# Designing a nanobody against a phage head-tail connector protein

The target is a phage gp6-like head-tail connector protein from Bacillota, possibly a single domain of it. The site is a largely helical surface with an adjoining loop.

Target sequence: MIPMPELRTKLRKLLDEQIPAGGSDADTRFLDADIDELLNEATNIYEAAATGWTLKAAMLQRELGQVESYSVGQERYDMRKLQDMVNYALKMAETYSRMAASSMGSVILRIQPPEVL

Starting binder, a 115-residue nanobody: QVQLVESGGALVQPGGSLRLSCAASGFTLGDLGPRWYRQAPGKEREWVAGMSPLRGSASYEDSVKGRFTISRDDARNTVYLQMNSLKPEDTAVYYCNVELISSYWGQGTQVTVSS

Structure prediction before any mutation:
């Protein structure tokens, strides 16, 4: 898709990466250039959203791995919160992948998670 | 523990070149979206350059396009900022950043461009 301001705003909303009031794209996980790259490589906005949520899941997994102990009290609560966020991101990626397929009809897409190709 | 450490800041003459490094530990940088920011005295911190988390594509703030190059060395888990044709307005503390749930920042490295 060709990136345009309206499409950037729409994709940020689908990714839950809206620019905060008084802020900039630098306050989000995706710069405007990153949003444009997602749109450029997608054939519809749901494909772009699915890819964006897959990337968010990978980012969260890295932070989860960094907090990897275990233990009791606050640390265990923080790990559960991060795990819930990973699971949510994966569910959103799956949901938008299905929406992308419905919008494209019979188009077969090769998703590029970091390890697949 | 995630840690980012910038280095390579120096005093340099206008028109000169400098390469900054950001060494990461505690996780692999290469397929995240690392970024460079800078903060000049009396100004707000501003974004300079970044690598996309999707393809590692480089992007730049308009005033540095064509002069600065962001790159990475996966074997060293390090991100670089090559700065050419330096101007006095490039004088700032330069920071490396990664945005996850938490914001991870280095301590910064001072670049001074002065005759």
């Amino acid at each position: 898709m060709i990136p345009m301001p309206e499409l950037r705003t729409k994709l940020r909303k689908l990714l839950d990466e809206q620019i905060p009031a008084g802020g900039s794209d630098a306050d989000t996980r995706f710069l405007d250039a990153d949003i444009d790259e997602l749109l450029n490589e997608a054939t519809n906005i749901y494909e772009a959203a699915a890819t964006g949520w897959t990337l968010k899941a990978a980012m969260l997994q890295r932070e989860l791995g960094q907090v990897e102990s275990y233990s009791v009290g606050q640390e265990r609560y923080d790990m559960r919160k991060l795990q819930d966020m990973v699971n949510y991101a994966l569910k959103m990626a799956e949901t938008y992948s299905r929406m992308a397929a419905s919008s494209m009809g019979s188009v077969i897409l090769r998703i590029q998670p970091p390890e697949v190709l | 523990q995630v840690q980012l450490v910038e280095s390579g800041g120096a005093l340099v003459q206008p028109g000169g070149s400098l390469r900054l490094s950001c060494a990461a530990s505690g996780f692999t940088l290469g397929d995240l979206g690392p970024r460079w920011y800078r903060q000049a005295p009396g100004k707000e911190r501003e974004w300079v350059a970044g690598m996309s988390p999707l393809r590692g594509s480089a992007s730049y703030e308009d005033s540095v396009k064509g002069r600065f190059t962001i790159s990475r060395d996966d074997a060293r888990n390090t991100v670089y900022l090559q700065m050419n044709s330096l101007k006095p307005e490039d004088t700032a503390v330069y920071y490396c950043n990664v945005e996850l749930i938490s914001s991870y920042w280095g301590q910064g490295t001072q670049v001074t461009v002065s005759s």

All structures and outcomes here are computed predictions, and none comes from an experiment. Numbering runs sequentially along each chain and follows no antibody scheme. Each trial makes one or more replacements in the template, meaning the best design so far, and is compared with it.

## The CDR loops and the target's helices

Trial 1. Suppose the binder takes three replacements: serine 52 to glycine, isoleucine 101 to valine and serine 102 to arginine. Would that be an upgrade for predicted binding?

Result: No, a downgrade. In CDR2, Gly52 lacks the hydroxyl that hydrogen bonds to target Glu37. In CDR3, the shorter Val101 keeps target Leu60 and Glu63 but no longer reaches Leu82 or Met85, while Arg102 gives up serine's hydrogen bonding to Glu63. Any of these losses could contribute.

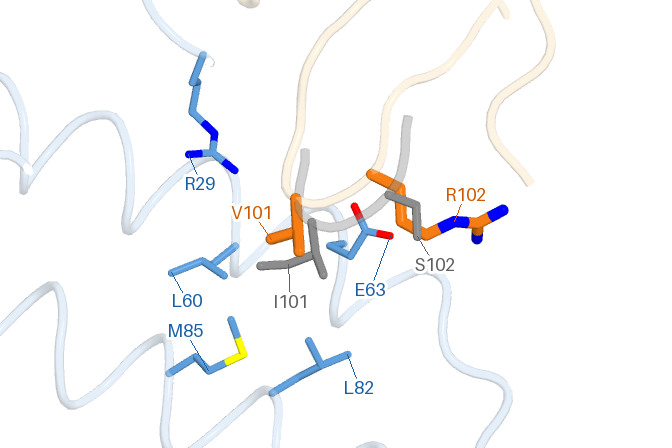
Isoleucine 101 to valine and serine 102 to arginine, with old side chains gray, new ones orange, and target residues including Leu60, Glu63, Leu82 and Met85 blue. Dashes in these pictures mark polar contacts in a single prediction; only those that persist from model to model count as bonds in the text.

Trial 2. Does the aspartate 31 to glycine variant retain, exceed or fall short of the template's predicted binding?

Result: It exceeds it and becomes the template. CDR1 loses Asp31's salt bridge to target Arg62, but the backbone of neighbouring binder Gly30 gains a hydrogen bond to that arginine. Glycine's flexibility may let the loop settle more favorably.

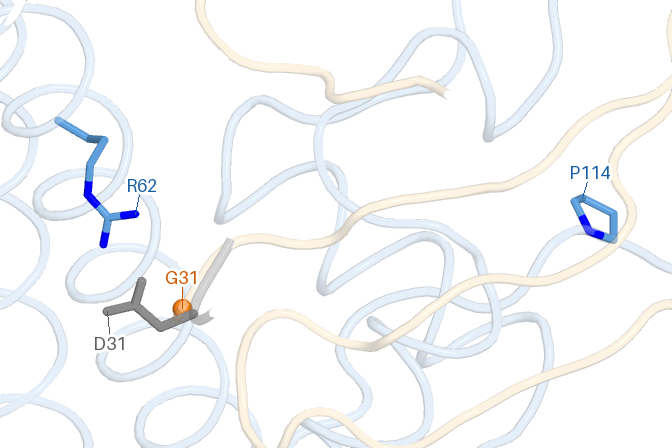
Aspartate 31 to glycine, with target Arg62 and Pro114.

Trial 3. Claim: the leucine 54 to isoleucine variant is a better binder than the template. Agree or disagree?

Result: Disagree; it is predicted to bind far worse. Leu54 in CDR2 rests against target Glu37 and Leu55, whereas the variant cannot be placed reliably. Isoleucine is similarly hydrophobic but branches nearer the backbone, so shape may be the problem.

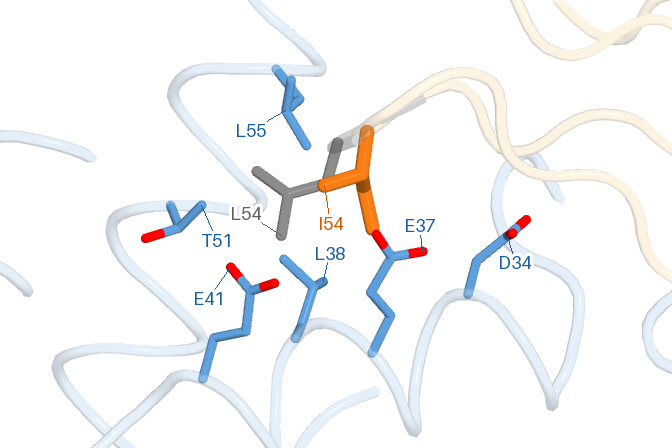
Leucine 54 to isoleucine, with target Glu37, Leu38, Thr51 and Leu55.

Trial 4. Does changing glycine 26 to glutamate hurt binding?

Result: No, predicted binding is essentially unchanged. The backbone hydrogen bond from Gly26 to target Gln66 disappears, as does binder Phe27's contact with it, suggesting that these CDR1 contacts matter little. The template keeps glycine.

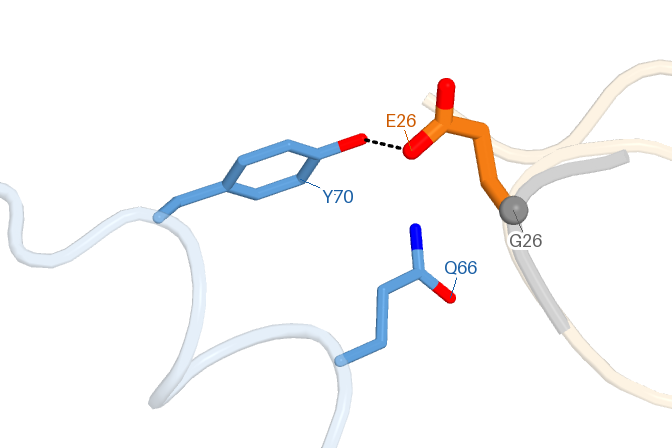
Glycine 26 to glutamate, with target Gln66 and Tyr70.

## In and around the target's loop

Trial 5. Suppose someone changes proline 53 to aspartate. Would that be an upgrade for predicted binding?

Result: No, a large downgrade. Pro53 in CDR2 nestles against target Phe30, Asp34 and Met59, and the variant finds no dependable pose. A carboxylate is probably unwelcome among nonpolar side chains and beside another negative charge.

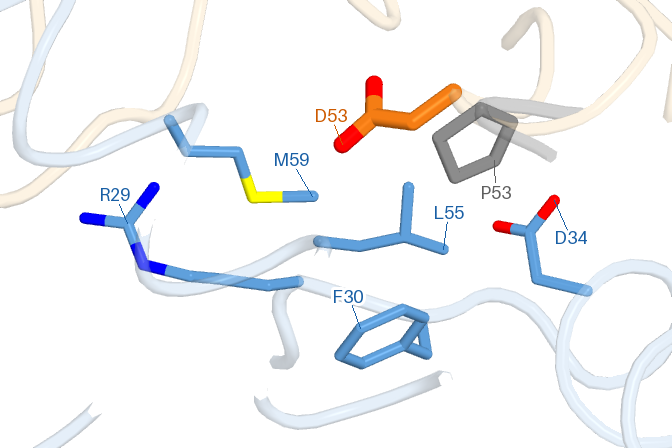
Proline 53 to aspartate, with target Phe30, Asp34 and Met59.

Trial 6. Does the serine 59 to alanine variant match, exceed or fall short of the template's modelled binding?

Result: It falls far short. Both serine and alanine merely graze target Ala33 from this CDR2 position, so the contacts do not explain the loss.

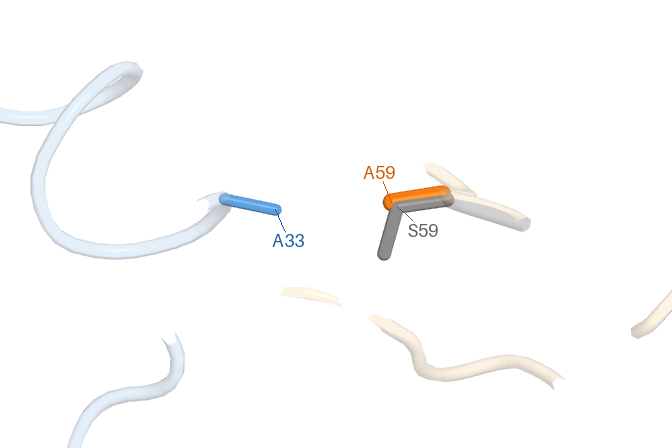
Serine 59 to alanine, with target Ala33.

Trial 7. Claim: changing arginine 35 to histidine makes a better binder. Agree or disagree?

Result: Disagree; predicted binding is far worse. Binder Arg35 hydrogen bonds to the target loop's backbone at Ala26, Thr28 and Arg29 and lies against Leu31. With histidine, no trustworthy pose emerges. Its short ring probably cannot reproduce arginine's reach and spread of hydrogen bond donors.

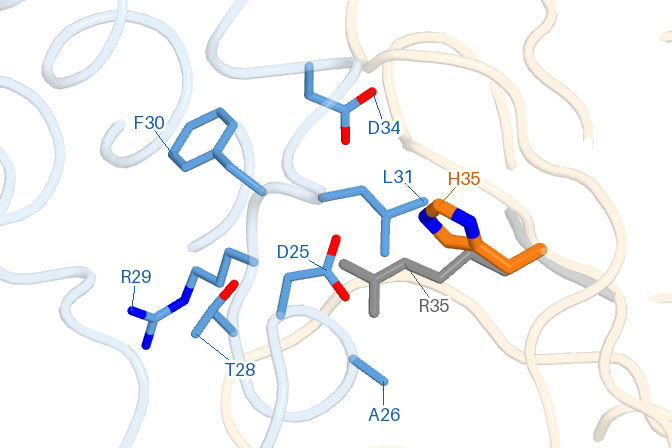
Arginine 35 to histidine, with the variant laid onto the earlier design's pose beside target Ala26, Thr28, Arg29 and Leu31.

## CDR3 and its neighbours

Trial 8. Do the replacements proline 53 to isoleucine, serine 57 to threonine and leucine 100 to arginine together hurt binding?

Result: No, they are predicted to help, and all three enter the template. Binder Ile53 keeps target Phe30 and Asp34, trades Met59 for Leu55, and adds a backbone hydrogen bond to Asp34. Thr57 preserves serine's hydrogen bond to target Glu37. Arg100 exchanges leucine's contacts with target Met59 and Glu63 for a salt bridge to Asp27. The pose shifts, and CDR1 loses contacts with target Arg62 and Gln66. No single replacement can take the credit here.

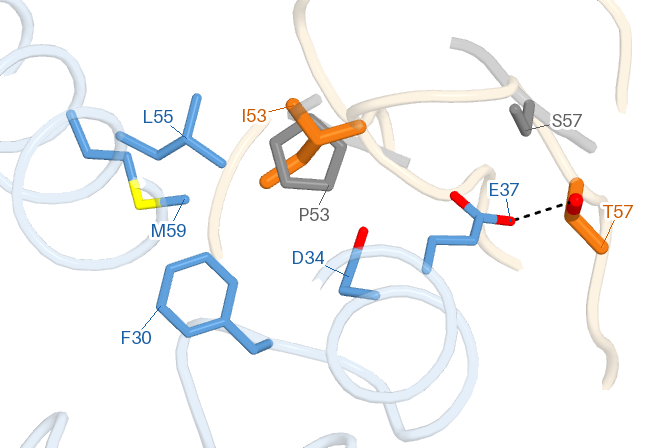
Proline 53 to isoleucine and serine 57 to threonine, with target Phe30, Asp34, Glu37, Leu55 and Met59.

Trial 9. Suppose the next replacement is isoleucine 101 to threonine. Would predicted binding get an upgrade?

Result: Yes, an upgrade, and this variant becomes the template. Before the replacement, binder Ile101 leans on target Arg29. The pose shifts again, and Thr101 hydrogen bonds to target Glu63 through both backbone and side chain while touching Met85. Threonine offers a hydroxyl and a methyl group, which plausibly suits an acid beside a nonpolar patch. Binder Leu32 also gains contact with target Met59, and binder Leu54 with target Thr51.

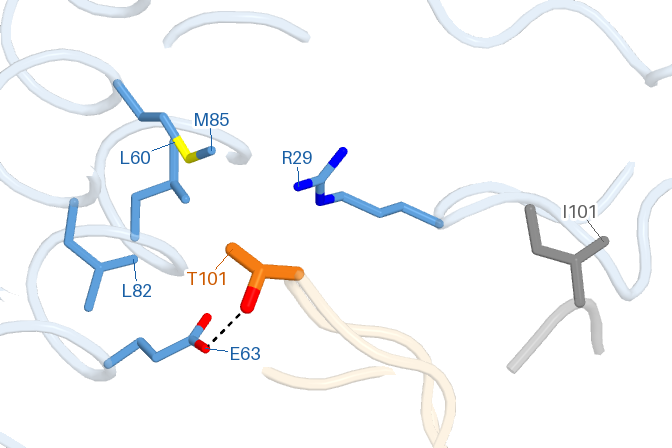
Isoleucine 101 to threonine, with the old binder laid onto the new pose beside target Arg29, Glu63 and Met85.

Trial 10. Does returning arginine 100 to leucine retain, exceed or fall short of the template's predicted binding?

Result: It falls short. In the current pose, binder Arg100 forms a salt bridge with target Glu63 and a hydrogen bond with Gln66. Leucine touches target Met59 and Glu63 but can make neither polar interaction. This lone reversal supports arginine in the present template, probably for its charge and hydrogen bonding.

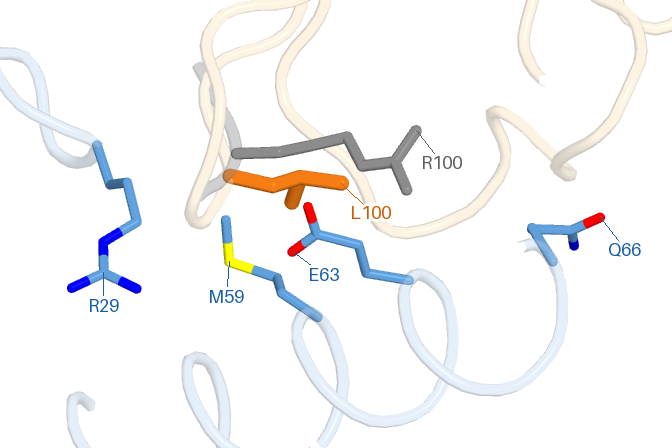
Arginine 100 to leucine, with target Met59, Glu63 and Gln66.

## Around target Glu37 and Glu41

Trial 11. Claim: combining leucine 32 to methionine, leucine 54 to isoleucine and threonine 57 to glycine improves on the template. Agree or disagree?

Result: Disagree; the variant is predicted to bind far worse. Binder residue 32 moves from target Met59 to Arg62. Ile54 keeps target Leu55 but exchanges Thr51 for Asp34, Glu37 and Leu38, and Gly57 loses the hydrogen bond to target Glu37. Binder Arg55 also sheds some contact with target Glu37 and Glu41. The blame cannot be divided, although isoleucine 54 also fares badly alone in trial 3.

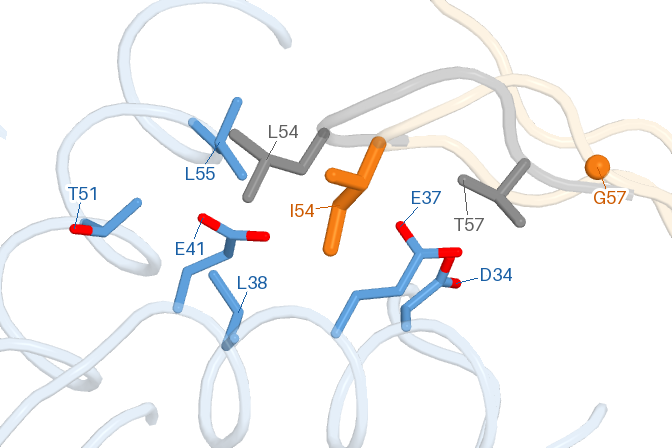
Leucine 54 to isoleucine and threonine 57 to glycine, with target Asp34, Glu37, Leu38, Thr51 and Leu55.

Trial 12. Does changing arginine 55 to glycine hurt binding?

Result: Yes, it severely hurts predicted binding. Binder Arg55 lies along target Glu37 and Glu41 and forms a salt bridge with the latter. Glycine keeps only the backbone hydrogen bond to Glu37, and the pose shifts. A long, positive side chain appears to suit this acidic stretch.

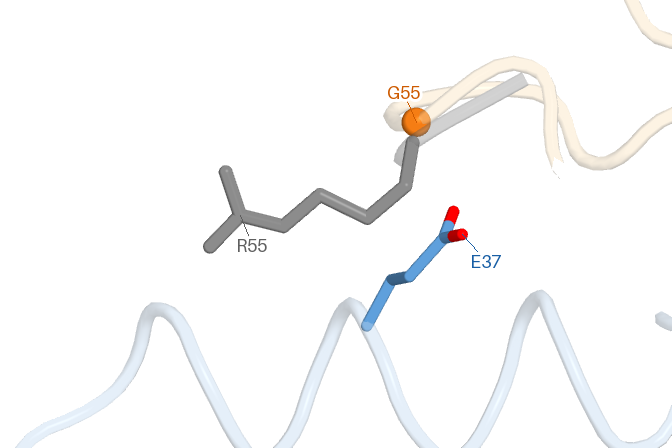
Arginine 55 to glycine, with the old binder laid onto the new pose beside target Glu37.

Trial 13. Suppose someone changes serine 52 to glutamine. Would that be an upgrade for modelled binding?

Result: No, a large downgrade. Binder Ser52 hydrogen bonds to target Glu37, while the variant has no convincing placement. Glutamine can also donate hydrogen bonds, so its extra length is a likely difficulty.

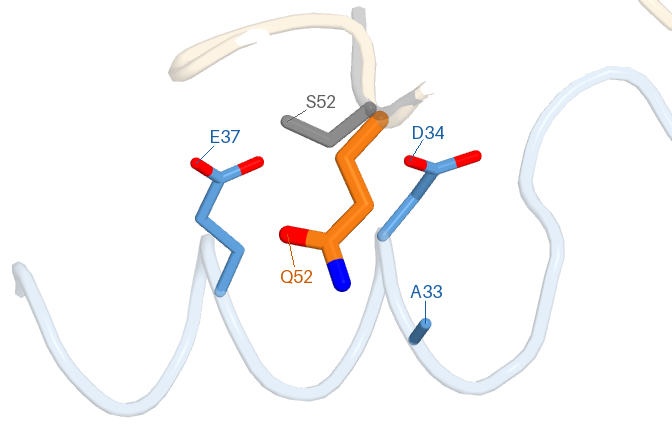
Serine 52 to glutamine, with target Ala33, Asp34 and Glu37.

Trial 14. Does the arginine 55 to serine variant keep, exceed or fall short of the template's predicted binding?

Result: It falls far short. Ser55 hydrogen bonds to target Glu37 through its side chain as well as its backbone, but the salt bridge to Glu41 is gone and the pose shifts. As with glycine, binder Leu32, Tyr37 and Leu54 lose contacts. A small polar group seems no substitute for arginine's charge and reach.

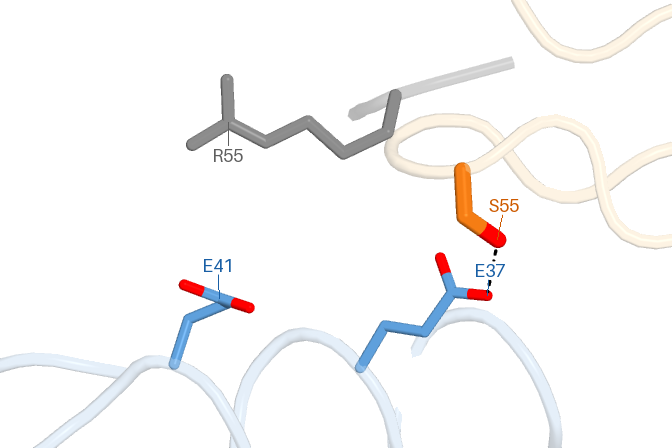
Arginine 55 to serine, with target Glu37 and Glu41.

## Along the target from Leu55 to Tyr70

Trial 15. Claim: glycine 26 to isoleucine, glycine 31 to aspartate and leucine 32 to isoleucine together make a better binder. Agree or disagree?

Result: Disagree; computed binding is far worse. Ile26 reaches target Tyr70, and Asp31 restores the salt bridge to target Arg62. However, Ile32 loses leucine's contact with target Met59, and binder Arg100 loses its salt bridge to target Glu63. The losses may outweigh the gains, but no replacement is isolated here.

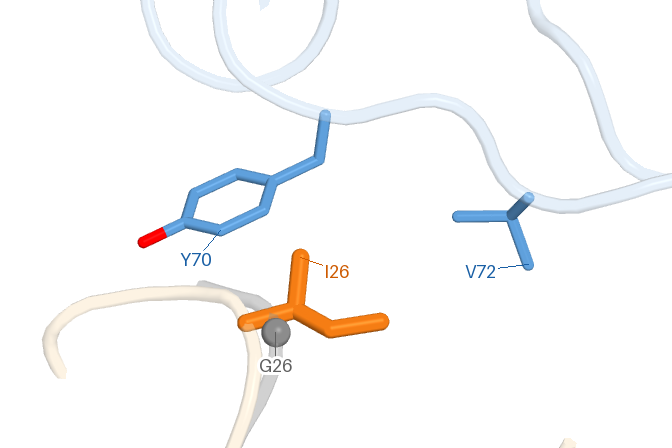
Glycine 26 to isoleucine, with target Tyr70 and Val72.

Trial 16. Does changing leucine 54 to aspartate hurt binding?

Result: Yes, predicted binding suffers greatly. Binder Leu54 sits against target Thr51 and Leu55. Aspartate still touches Leu55, but it loses Thr51 and brings a negative charge close to target Glu37. Repulsion and poorer hydrophobic contact probably both contribute.

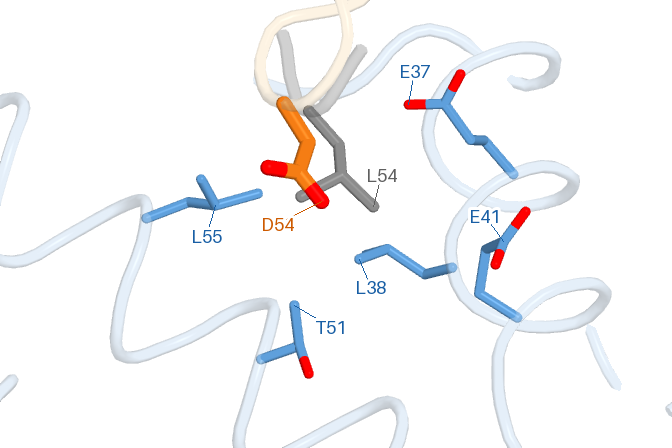
Leucine 54 to aspartate, with target Glu37, Thr51 and Leu55.

Trial 17. Suppose the replacement is isoleucine 53 to phenylalanine. Would that be an upgrade for predicted binding?

Result: No, a large downgrade. Phe53 meets the same target residues as isoleucine (Phe30, Asp34, Leu55 and Met59) and keeps the backbone hydrogen bond, so its own contacts do not explain the drop. Elsewhere some contacts form, while binder Leu32, Trp47 and Leu54 lose target Met59, Leu31 and Thr51, respectively. The bulkier ring may unsettle the surrounding fit.

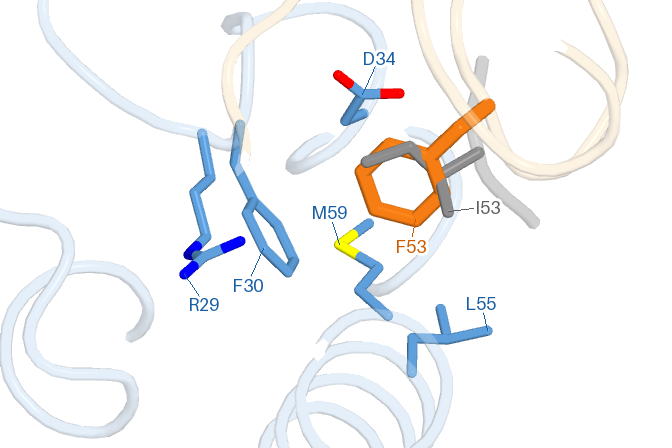
Isoleucine 53 to phenylalanine, with target Phe30, Asp34, Leu55 and Met59.

## The whole interface

The best design overall comes from trial 9. It carries aspartate 31 to glycine, proline 53 to isoleucine, serine 57 to threonine, leucine 100 to arginine and isoleucine 101 to threonine. It is predicted to bind far better than the starting nanobody, and its interface is modelled with confidence.

Final sequence: QVQLVESGGALVQPGGSLRLSCAASGFTLGGLGPRWYRQAPGKEREWVAGMSILRGTASYEDSVKGRFTISRDDARNTVYLQMNSLKPEDTAVYYCNVERTSSYWGQGTQVTVSS

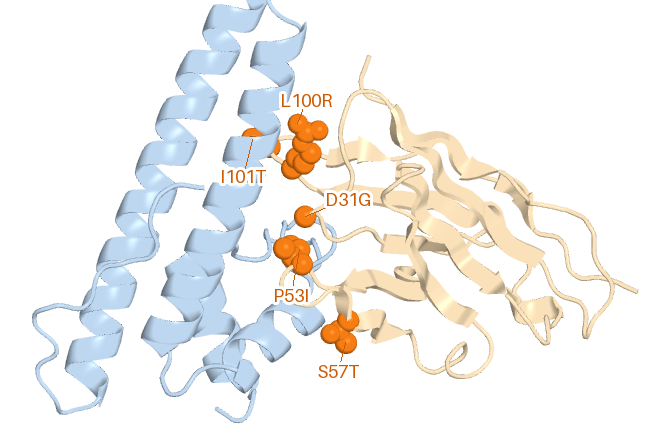
The whole final complex, with the target pale blue, the binder pale orange and side chains that differ from the start as orange spheres.

The predictions favor a binder that meets this target's acids with positive charges and small hydroxyl groups. Binder Arg55 pairs with target Glu41, binder Ser52 and Thr57 hydrogen bond to target Glu37, and binder Arg100 and Thr101 engage target Glu63. Binder Arg35 holds the backbone of the target's loop.

They also favor medium-sized aliphatic side chains at the nonpolar patch: isoleucine at binder position 53 against target Phe30, Leu55 and Met59, and leucine at 54 against target Thr51 and Leu55. Glycine is preferred to aspartate at binder position 31, and serine to alanine at 59, the latter for no evident reason.

The binder changes to avoid, according to the predictions, are aspartate at 53 or 54, phenylalanine at 53, isoleucine at 54, glutamine at 52, and the loss of arginine at 35, 55 or 100.